# A nanobody at the surface of a PIN domain

The starting design is a nanobody that rests on its target through a single loop, CDR2. The target is a PIN domain-containing protein from Streptosporangiales, and the sequence shown may be just one domain of it.

Target sequence: MARARSKLSAGTIVLDSEGLSRWCAADQRVTAIMREAQSNDFRVVVSAVTPIEAFDARVKSDRLRWHLPRLRVEPVTEEVSLRALELLRASGLHGHKYAIDAIVAATALHSVRPVIVLTSDEDDMRKLCGKAVRLVGV

Starting nanobody: QVQLQESGGGLVEAGGSLRLSCLGSGLTNSLVKTGWFRQAPGKEREFVASISRLIGYTNYADSVKGRFTISRDNAKNTVYLQMSSLKPEDTAVYYCAGYRGKDADVWGQGTQVTVSS

A model of the two together, with the target as the first chain:
Amino acid sequence: MARARSKLSAGTIVLDSEGLSRWCAADQRVTAIMREAQSNDFRVVVSAVTPIEAFDARVKSDRLRWHLPRLRVEPVTEEVSLRALELLRASGLHGHKYAIDAIVAATALHSVRPVIVLTSDEDDMRKLCGKAVRLVGV
Amino acid sequence: QVQLQESGGGLVEAGGSLRLSCLGSGLTNSLVKTGWFRQAPGKEREFVASISRLIGYTNYADSVKGRFTISRDNAKNTVYLQMSSLKPEDTAVYYCAGYRGKDADVWGQGTQVTVSS
């Protein structure tokens, strides 16, 4: 009853690097979206590659260090990697430009539904994810 | 402050359809979610449906899944409940509710829906 609902997420929100970067920078829109997702018991997820991609050595990392314990970092397992390969093949996108996007898409498709992806490029993410996820532009 | 005003209730025959509207005014950006509850005479108020403001996540009570659809028009600051395949047991006062956190804490005055057989 209440315990089961509080332990089980209502769904998953996945951030790509731009989503994570803007959240760390306290962007007003992304902060409001994340507040809404958390109040609806969505689990906050990033791929393990995403903090690496979002890192900027010229910017203090205190905000990222504050956020990481509050979100789930999903490993890039062989299963996720092979799924990302299939997504690239099916969409006709080249891995040298789209590998990270494909990993994020694969992570989203393996997450507890419903899934929302915060992304700066809805068109490419749509090609990779199809209609299985909801995309929210940042 | 946030205020919610329901409209669209009325008398409808079983099998029919009705659309309820919930107009928000004031600081509606403080709401993270808007929902509908209903209360039949002598019964406790029960959850019907909800929709989040920004991500559009919807949730429905089992008793209305497949028959009711909640939607939002941000330009009009309005949340709709489209009710189809109405049954006499759907008869109730329907309340619009706003959430500033995890619990509903802003309520409208209610609109009566009566489904006749």
């Amino acid at each position: 009853m209440a315990r089961a609902r509080s332990k089980l997420s209502a769904g998953t929100i996945v951030l790509d690097s731009e989503g994570l970067s803007r959240w760390c920078a306290a962007d007003q829109r992304v902060t409001a979206i994340m507040r809404e997702a958390q109040s609806n018991d969505f689990r906050v997820v990033v791929s393990a590659v995403t903090p690496i991609e979002a890192f900027d050595a010229r910017v203090k990392s205190d905000r990222l260090r504050w956020h990481l314990p509050r979100l789930r970092v999903e490993p890039v397992t062989e299963e996720v990697s092979l799924r990302a390969l299939e997504l690239l093949r099916a969409s006709g996108l080249h891995g040298h430009k789209y590998a990270i996007d494909a990993i994020v898409a694969a992570t989203a498709l393996h997450s507890v539904r419903p899934v929302i992806v915060l992304t700066s490029d809805e068109d490419d993410m749509r090609k990779l994810c199809g209609k299985a996820v909801r995309l929210v532009g940042v | 402050q946030v205020q919610l005003q329901e409209s669209g209730g009325g008398l409808v025959e079983a099998g029919g359809s009705l659309r309820l509207s919930c107009l928000g005014s004031g600081l509606t950006n403080s709401l993270v979610k808007t929902g509908w509850f209903r209360q039949a005479p002598g019964k406790e108020r029960e959850f019907v449906a909800s929709i989040s403001r920004l991500i559009g996540y919807t949730n429905y009570a089992d008793s209305v899944k497949g028959r009711f659809t909640i939607s939002r028009d941000n330009a009009k600051n309005t949340v709709y409940l489209q009710m189809s395949s109405l049954k006499p047991e759907d008869t109730a006062v329907y309340y619009c509710a706003g959430y500033r956190g995890k619990d509903a804490d802003v309520w409208g005055q209610g609109t009566q829906v009566t489904v006749s057989s």

Residues are numbered sequentially along each chain, not by an antibody scheme. Nothing here comes from the lab: structures and outcomes alike are computed by a prediction model.

The loop gathers around Glu36, on a target helix. The binder's Ser52 hydrogen-bonds to this glutamate, as does the backbone of Arg53, Leu54 and Ile55. Leu54 also lies against the target's Ala32 and Ile33. Ile55 contacts the target's Ala37, Phe42 and Ile116 and makes a backbone hydrogen bond to its Arg134, while the binder's Tyr57 covers target residues Ala10, Asn40, Phe42 and Pro114.

Each variant carries one or more swaps in the binder and is compared with the reference, the best design up to that point.

## CDR2 along the target's helix and strands

Next to the starting reference, the Gly56Tyr variant is predicted to bind the target better. Glycine only grazes the target's Glu36 and Arg134, whereas tyrosine rests against Arg134. Aromatic rings pair well with arginine's flat, charged end, which may outweigh the loss of the backbone hydrogen bond between the binder's Ile55 and that same arginine. This variant becomes the reference.

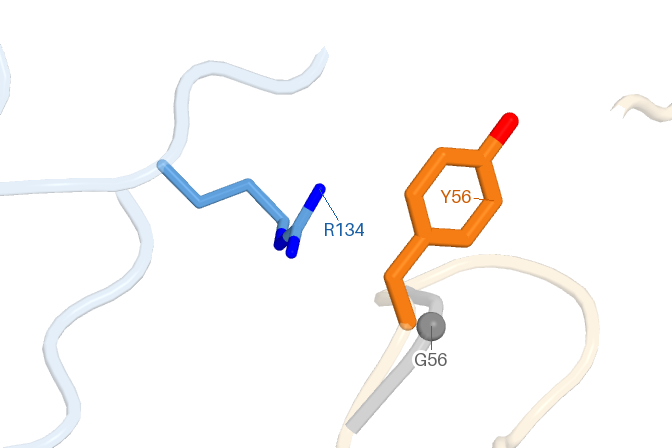
Gly56Tyr beside the target's Arg134, with the old side chain in gray, the new one in orange and target residues in blue. Here and below, any dashes link polar atoms that lie close in one sampled model; some don't hold up in repeat predictions, and the text doesn't count them.

Consider Tyr56Trp. The predicted affinity falls below that of the reference. Tryptophan leans on the target's Arg134 just as tyrosine does, so the contacts do not explain the difference. The larger ring may simply fit less comfortably, and Tyr56 stays.

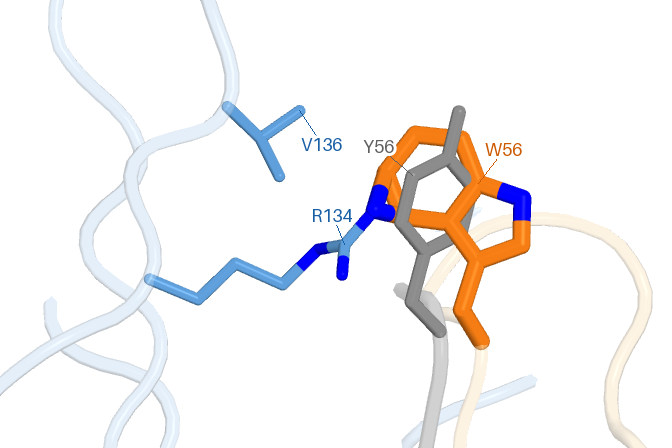
Tyr56Trp with the target's Arg134 and Val136.

Modelling Leu54Tyr suggests poorer binding. Tyrosine keeps leucine's contacts with the target's Ala32, Ile33 and Glu36, including the backbone hydrogen bond. Next door, however, the binder's Ile55 loses touch with the target's Ala37. A rigid ring may sit less well on this helix than a compact aliphatic group, nudging the loop aside. Leu54 is retained.

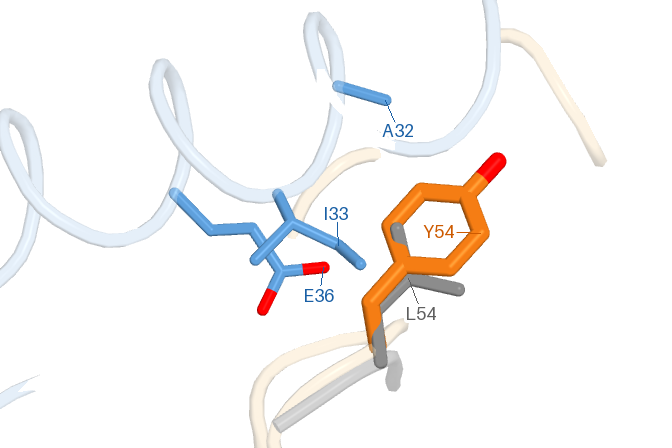
Leu54Tyr with the target's Ala32, Ile33 and Glu36.

With Tyr57Gln, the modelled complex seems more loosely bound. Glutamine still reaches the target's Asn40 and Phe42 but gives up Ala10 and Pro114. Proline and phenylalanine are good partners for an aromatic face, and a slender polar side chain probably covers them less well. The reference keeps Tyr57.

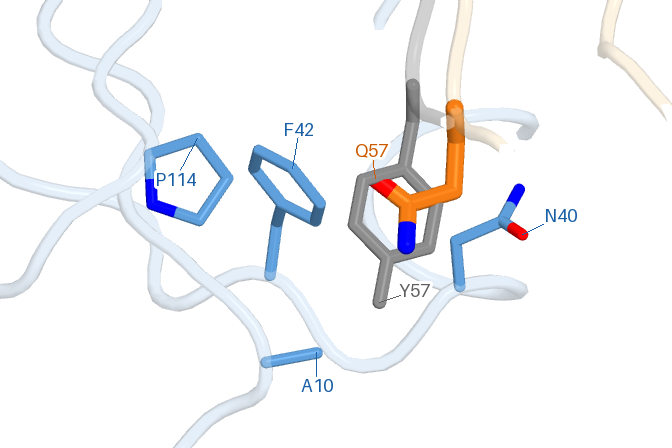
Tyr57Gln with the target's Ala10, Asn40, Phe42 and Pro114.

Here Arg53Ala lowers predicted binding. Both residues hydrogen-bond to the target's Glu36 through the backbone, so the contacts offer no explanation. Arginine might help shape the loop, or its positive charge might suit the nearby glutamate. The swap is not carried forward.

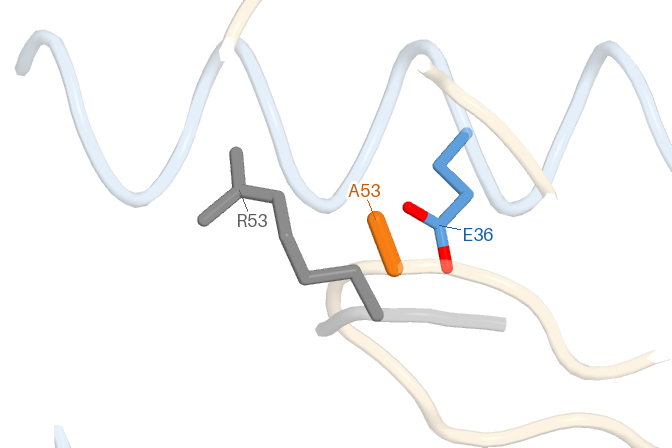
Arg53Ala beside the target's Glu36.

## CDR3, CDR1 and the end of the helix

Against the reference, the Gly101Trp variant is predicted to bind far better. The glycine, in CDR3, has no lasting contact with the target. Tryptophan lies across the target's Arg35, Gln38 and Ser39, where its broad ring can cover the flat ends and carbon stems of polar side chains.

The pose also shifts. In CDR1, Val32 now touches the target's Glu36 and Lys33 hydrogen-bonds to its Asn40, while in CDR2, Ile55 regains its backbone bond to the target's Arg134. The gain plausibly comes from both the new ring and the wider footprint. This variant is the new reference.

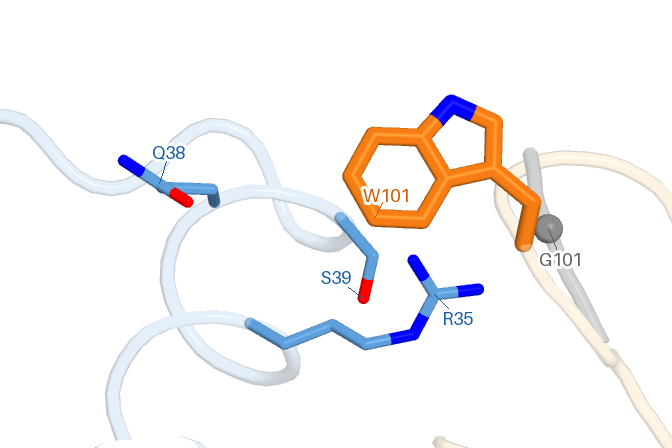
Gly101Trp with the target's Arg35, Gln38 and Ser39, the old binder laid onto the new pose.

Now take Thr28Val/Lys33Asn/Ile55Met. Relative to the reference, the computed affinity rises. Binder position 28 makes no steady contact with either side chain, and Asn33 preserves lysine's hydrogen bond to the target's Asn40. Met55 keeps isoleucine's backbone bonds and its contacts with the target's Glu36, Ala37 and Ile116, and adds the target's Ile33 and Phe42.

A longer, flexible side chain could fill this hydrophobic patch more fully, but the swaps arrive together and none can be credited alone. All three pass into the reference.

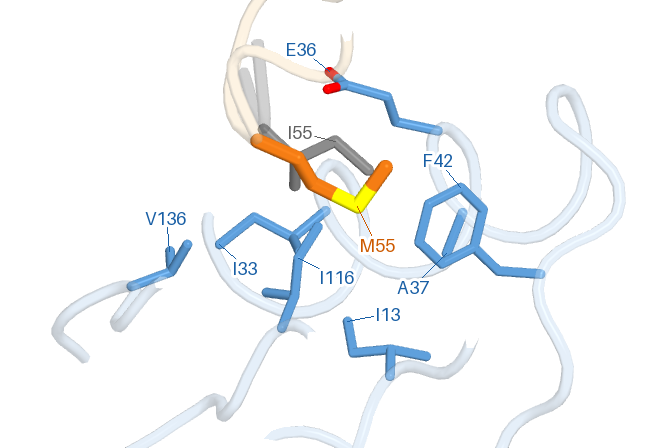
Ile55Met among the target's Ile13, Ile33, Glu36, Ala37, Phe42, Ile116 and Val136.

The model of Val32Tyr points to weaker binding. Valine touches the target's Glu36 and Ser39, and tyrosine extends that reach to Arg35. Meanwhile CDR3 lets go of the same arginine: the binder's Arg100 loses its backbone hydrogen bond to it, and Trp101 no longer rests on it. The new ring appears to compete with its own neighbours, so Val32 remains.

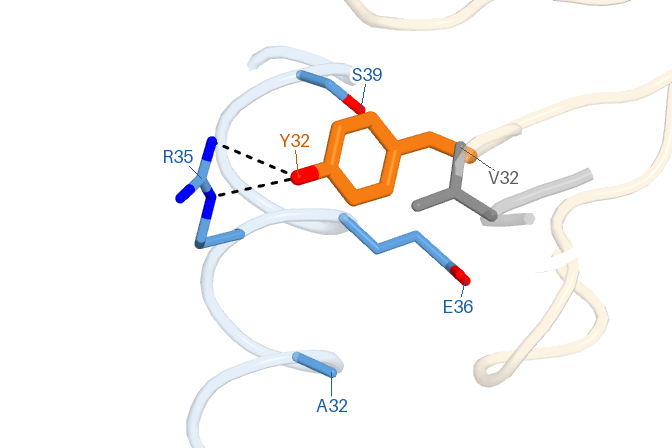
Val32Tyr with the target's Ala32, Arg35, Glu36 and Ser39.

## CDR2 around the target's Glu36

With Tyr56Thr, the complex is predicted to be far more loosely bound. The model cannot place this variant with confidence, so there are no new contacts to read. In the current reference, Tyr56 only brushes the target's Glu36 and Arg134, which hardly accounts for so large a drop. Threonine's branching close to the backbone may disturb the turn of the loop. Tyr56 is kept.

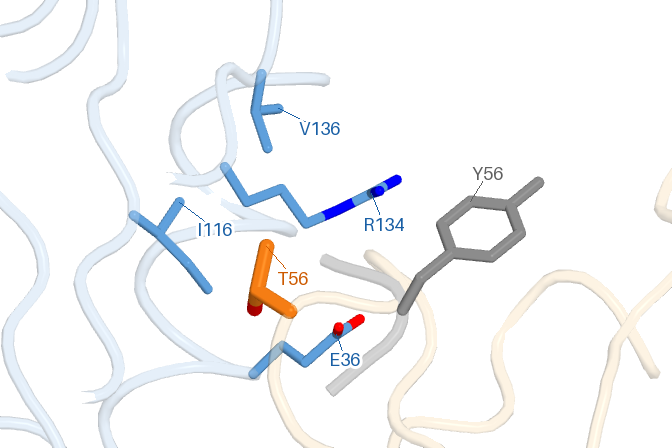
Tyr56Thr with the target's Glu36, Ile116, Arg134 and Val136, the variant laid onto the earlier design's pose.

Tyr57Arg sharply lowers predicted binding. Tyrosine lies on the target's Asn40, Phe42 and Pro114, whereas the arginine variant has no reliable pose. Together with the glutamine result, this suggests that the patch prefers a ring to a flexible polar or charged chain. The reference is unchanged.

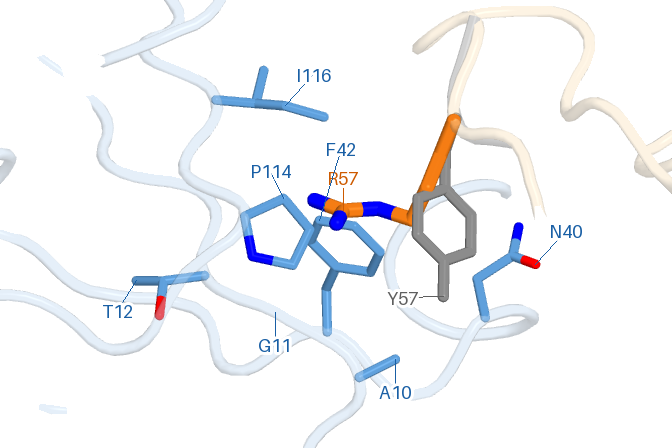
Tyr57Arg with the target's Ala10, Gly11, Thr12, Asn40, Phe42, Pro114 and Ile116, the variant laid onto the earlier design's pose.

Compared with the reference, the Arg53Leu variant is expected to bind far worse. Its placement is uncertain, and arginine's only steady contact is still the backbone bond to the target's Glu36. Since both alanine and leucine fall short, arginine's charge or its influence on the loop may matter in ways the contacts do not show. Arg53 stays.

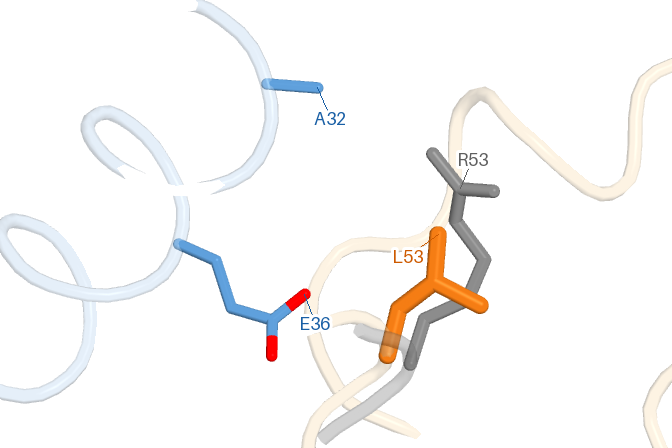
Arg53Leu with the target's Ala32 and Glu36, the variant laid onto the earlier design's pose.

Consider Leu54His. The modelled affinity drops far below the reference's. Leucine covers the target's Ala32 and Ile33 and bonds to Glu36 through its backbone. With histidine the nanobody adopts a different pose, in which this position has no stable contact. As with tyrosine, a ring bearing polar atoms seems a poor match for this small hydrophobic spot, and the swap is dropped.

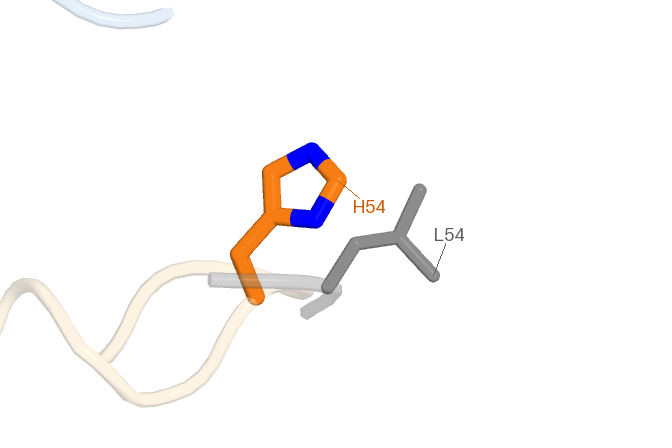
Leu54His with the old binder laid onto the new pose, and no target residue close enough to be drawn.

Modelling Ser52Gly suggests much poorer binding. Serine nestles against the target's Glu36 and hydrogen-bonds to it, while glycine, lacking the hydroxyl, scarcely reaches it. The pose shifts: the binder's Val32 and Lys102 leave the target's Ser39, and Arg100 loses its backbone bond to the target's Arg35.

New contacts appear, from the binder's Phe37 and Asp105 to the target's Arg3 and from the binder's Tyr99 to Ser39, but they apparently do not compensate. The serine probably helps hold the whole interface in register, and it is retained.

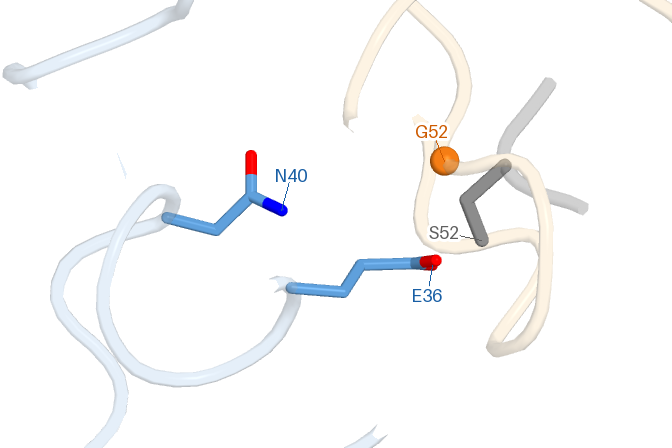
Ser52Gly with the target's Glu36 and Asn40.

## The loops together

With Leu54Gly/Tyr57His/Lys102Arg, the computed complex seems far less tightly bound. The pose is different, and neither Gly54 nor His57 keeps a steady hold on the target. In CDR3, Lys102 touches the target's Ser39 and forms a salt bridge with Asp41. Arg102 preserves the bridge, but rests on the target's Ser9 and comes close to the like charge of its Arg43.

Lost CDR2 packing and charge repulsion could both contribute, though their effects cannot be separated. None of these swaps is kept.

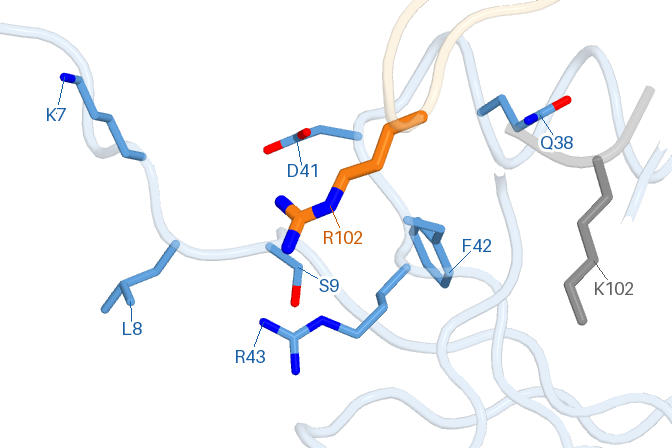
Lys102Arg with the target's Lys7, Leu8, Ser9, Gln38, Asp41, Phe42 and Arg43, the old binder laid onto the new pose.

Here Asn33Asp/Arg53Ser/Trp101Leu greatly lowers predicted binding. No trustworthy pose emerges. In the reference, these binder positions supply the hydrogen bond to the target's Asn40, a backbone bond to Glu36 and the ring over Arg35, Gln38 and Ser39. The variant adds a negative charge and removes a positive one near the target's acidic residues, and it gives up the broad ring. Any of these might contribute, and the reference stands.

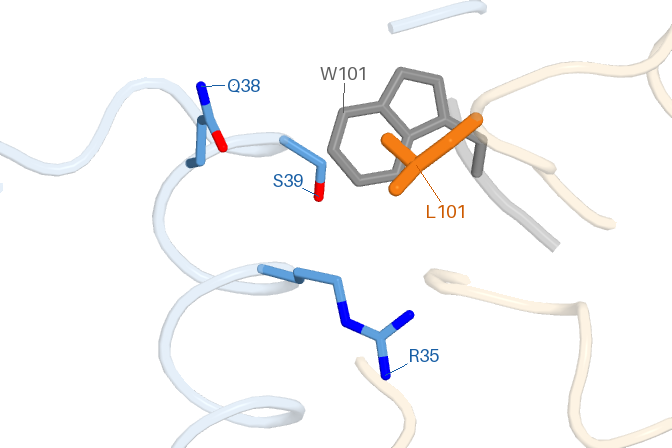
Trp101Leu with the target's Arg35, Gln38 and Ser39.

## The complete interface

The best design overall carries Thr28Val/Lys33Asn/Ile55Met/Gly56Tyr/Gly101Trp. It is predicted to bind far better than the start, with a confidently modelled interface involving all three CDRs.

Final nanobody: QVQLQESGGGLVEAGGSLRLSCLGSGLVNSLVNTGWFRQAPGKEREFVASISRLMYYTNYADSVKGRFTISRDNAKNTVYLQMSSLKPEDTAVYYCAGYRWKDADVWGQGTQVTVSS

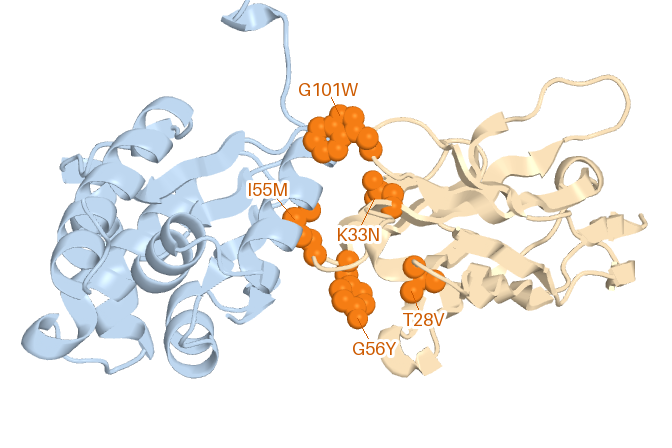
The whole final complex, with the target in pale blue, the binder in pale orange and the side chains that differ from the start as orange spheres.

The predictions favor a binder that surrounds the target's Glu36 with hydrogen bonds, from a serine at binder position 52 and the backbone of positions 53 to 55. Beside these, they favor leucine at 54 on the target's Ala32 and Ile33, and tyrosine at 57 on its Phe42 and Pro114. Methionine at 55 fits the hydrophobic patch between them, though it is never tested alone. Arginine at 53 and tyrosine at 56 are preferred for reasons the contacts do not fully reveal.

Beyond CDR2, the largest predicted gain comes from tryptophan at binder position 101, over the target's Arg35, Gln38 and Ser39. The favored design accompanies it with a compact valine at 32, a hydrogen-bonding side chain at 33 for the target's Asn40, and lysine at 102 for its Asp41.

The predictions argue against extra bulk at binder position 32, polar rings at 54, flexible polar chains at 57, tryptophan or threonine at 56, nonpolar replacements at 53 and loss of the hydroxyl at 52. They tend to favor new contacts that leave the existing grip on the target's helix intact.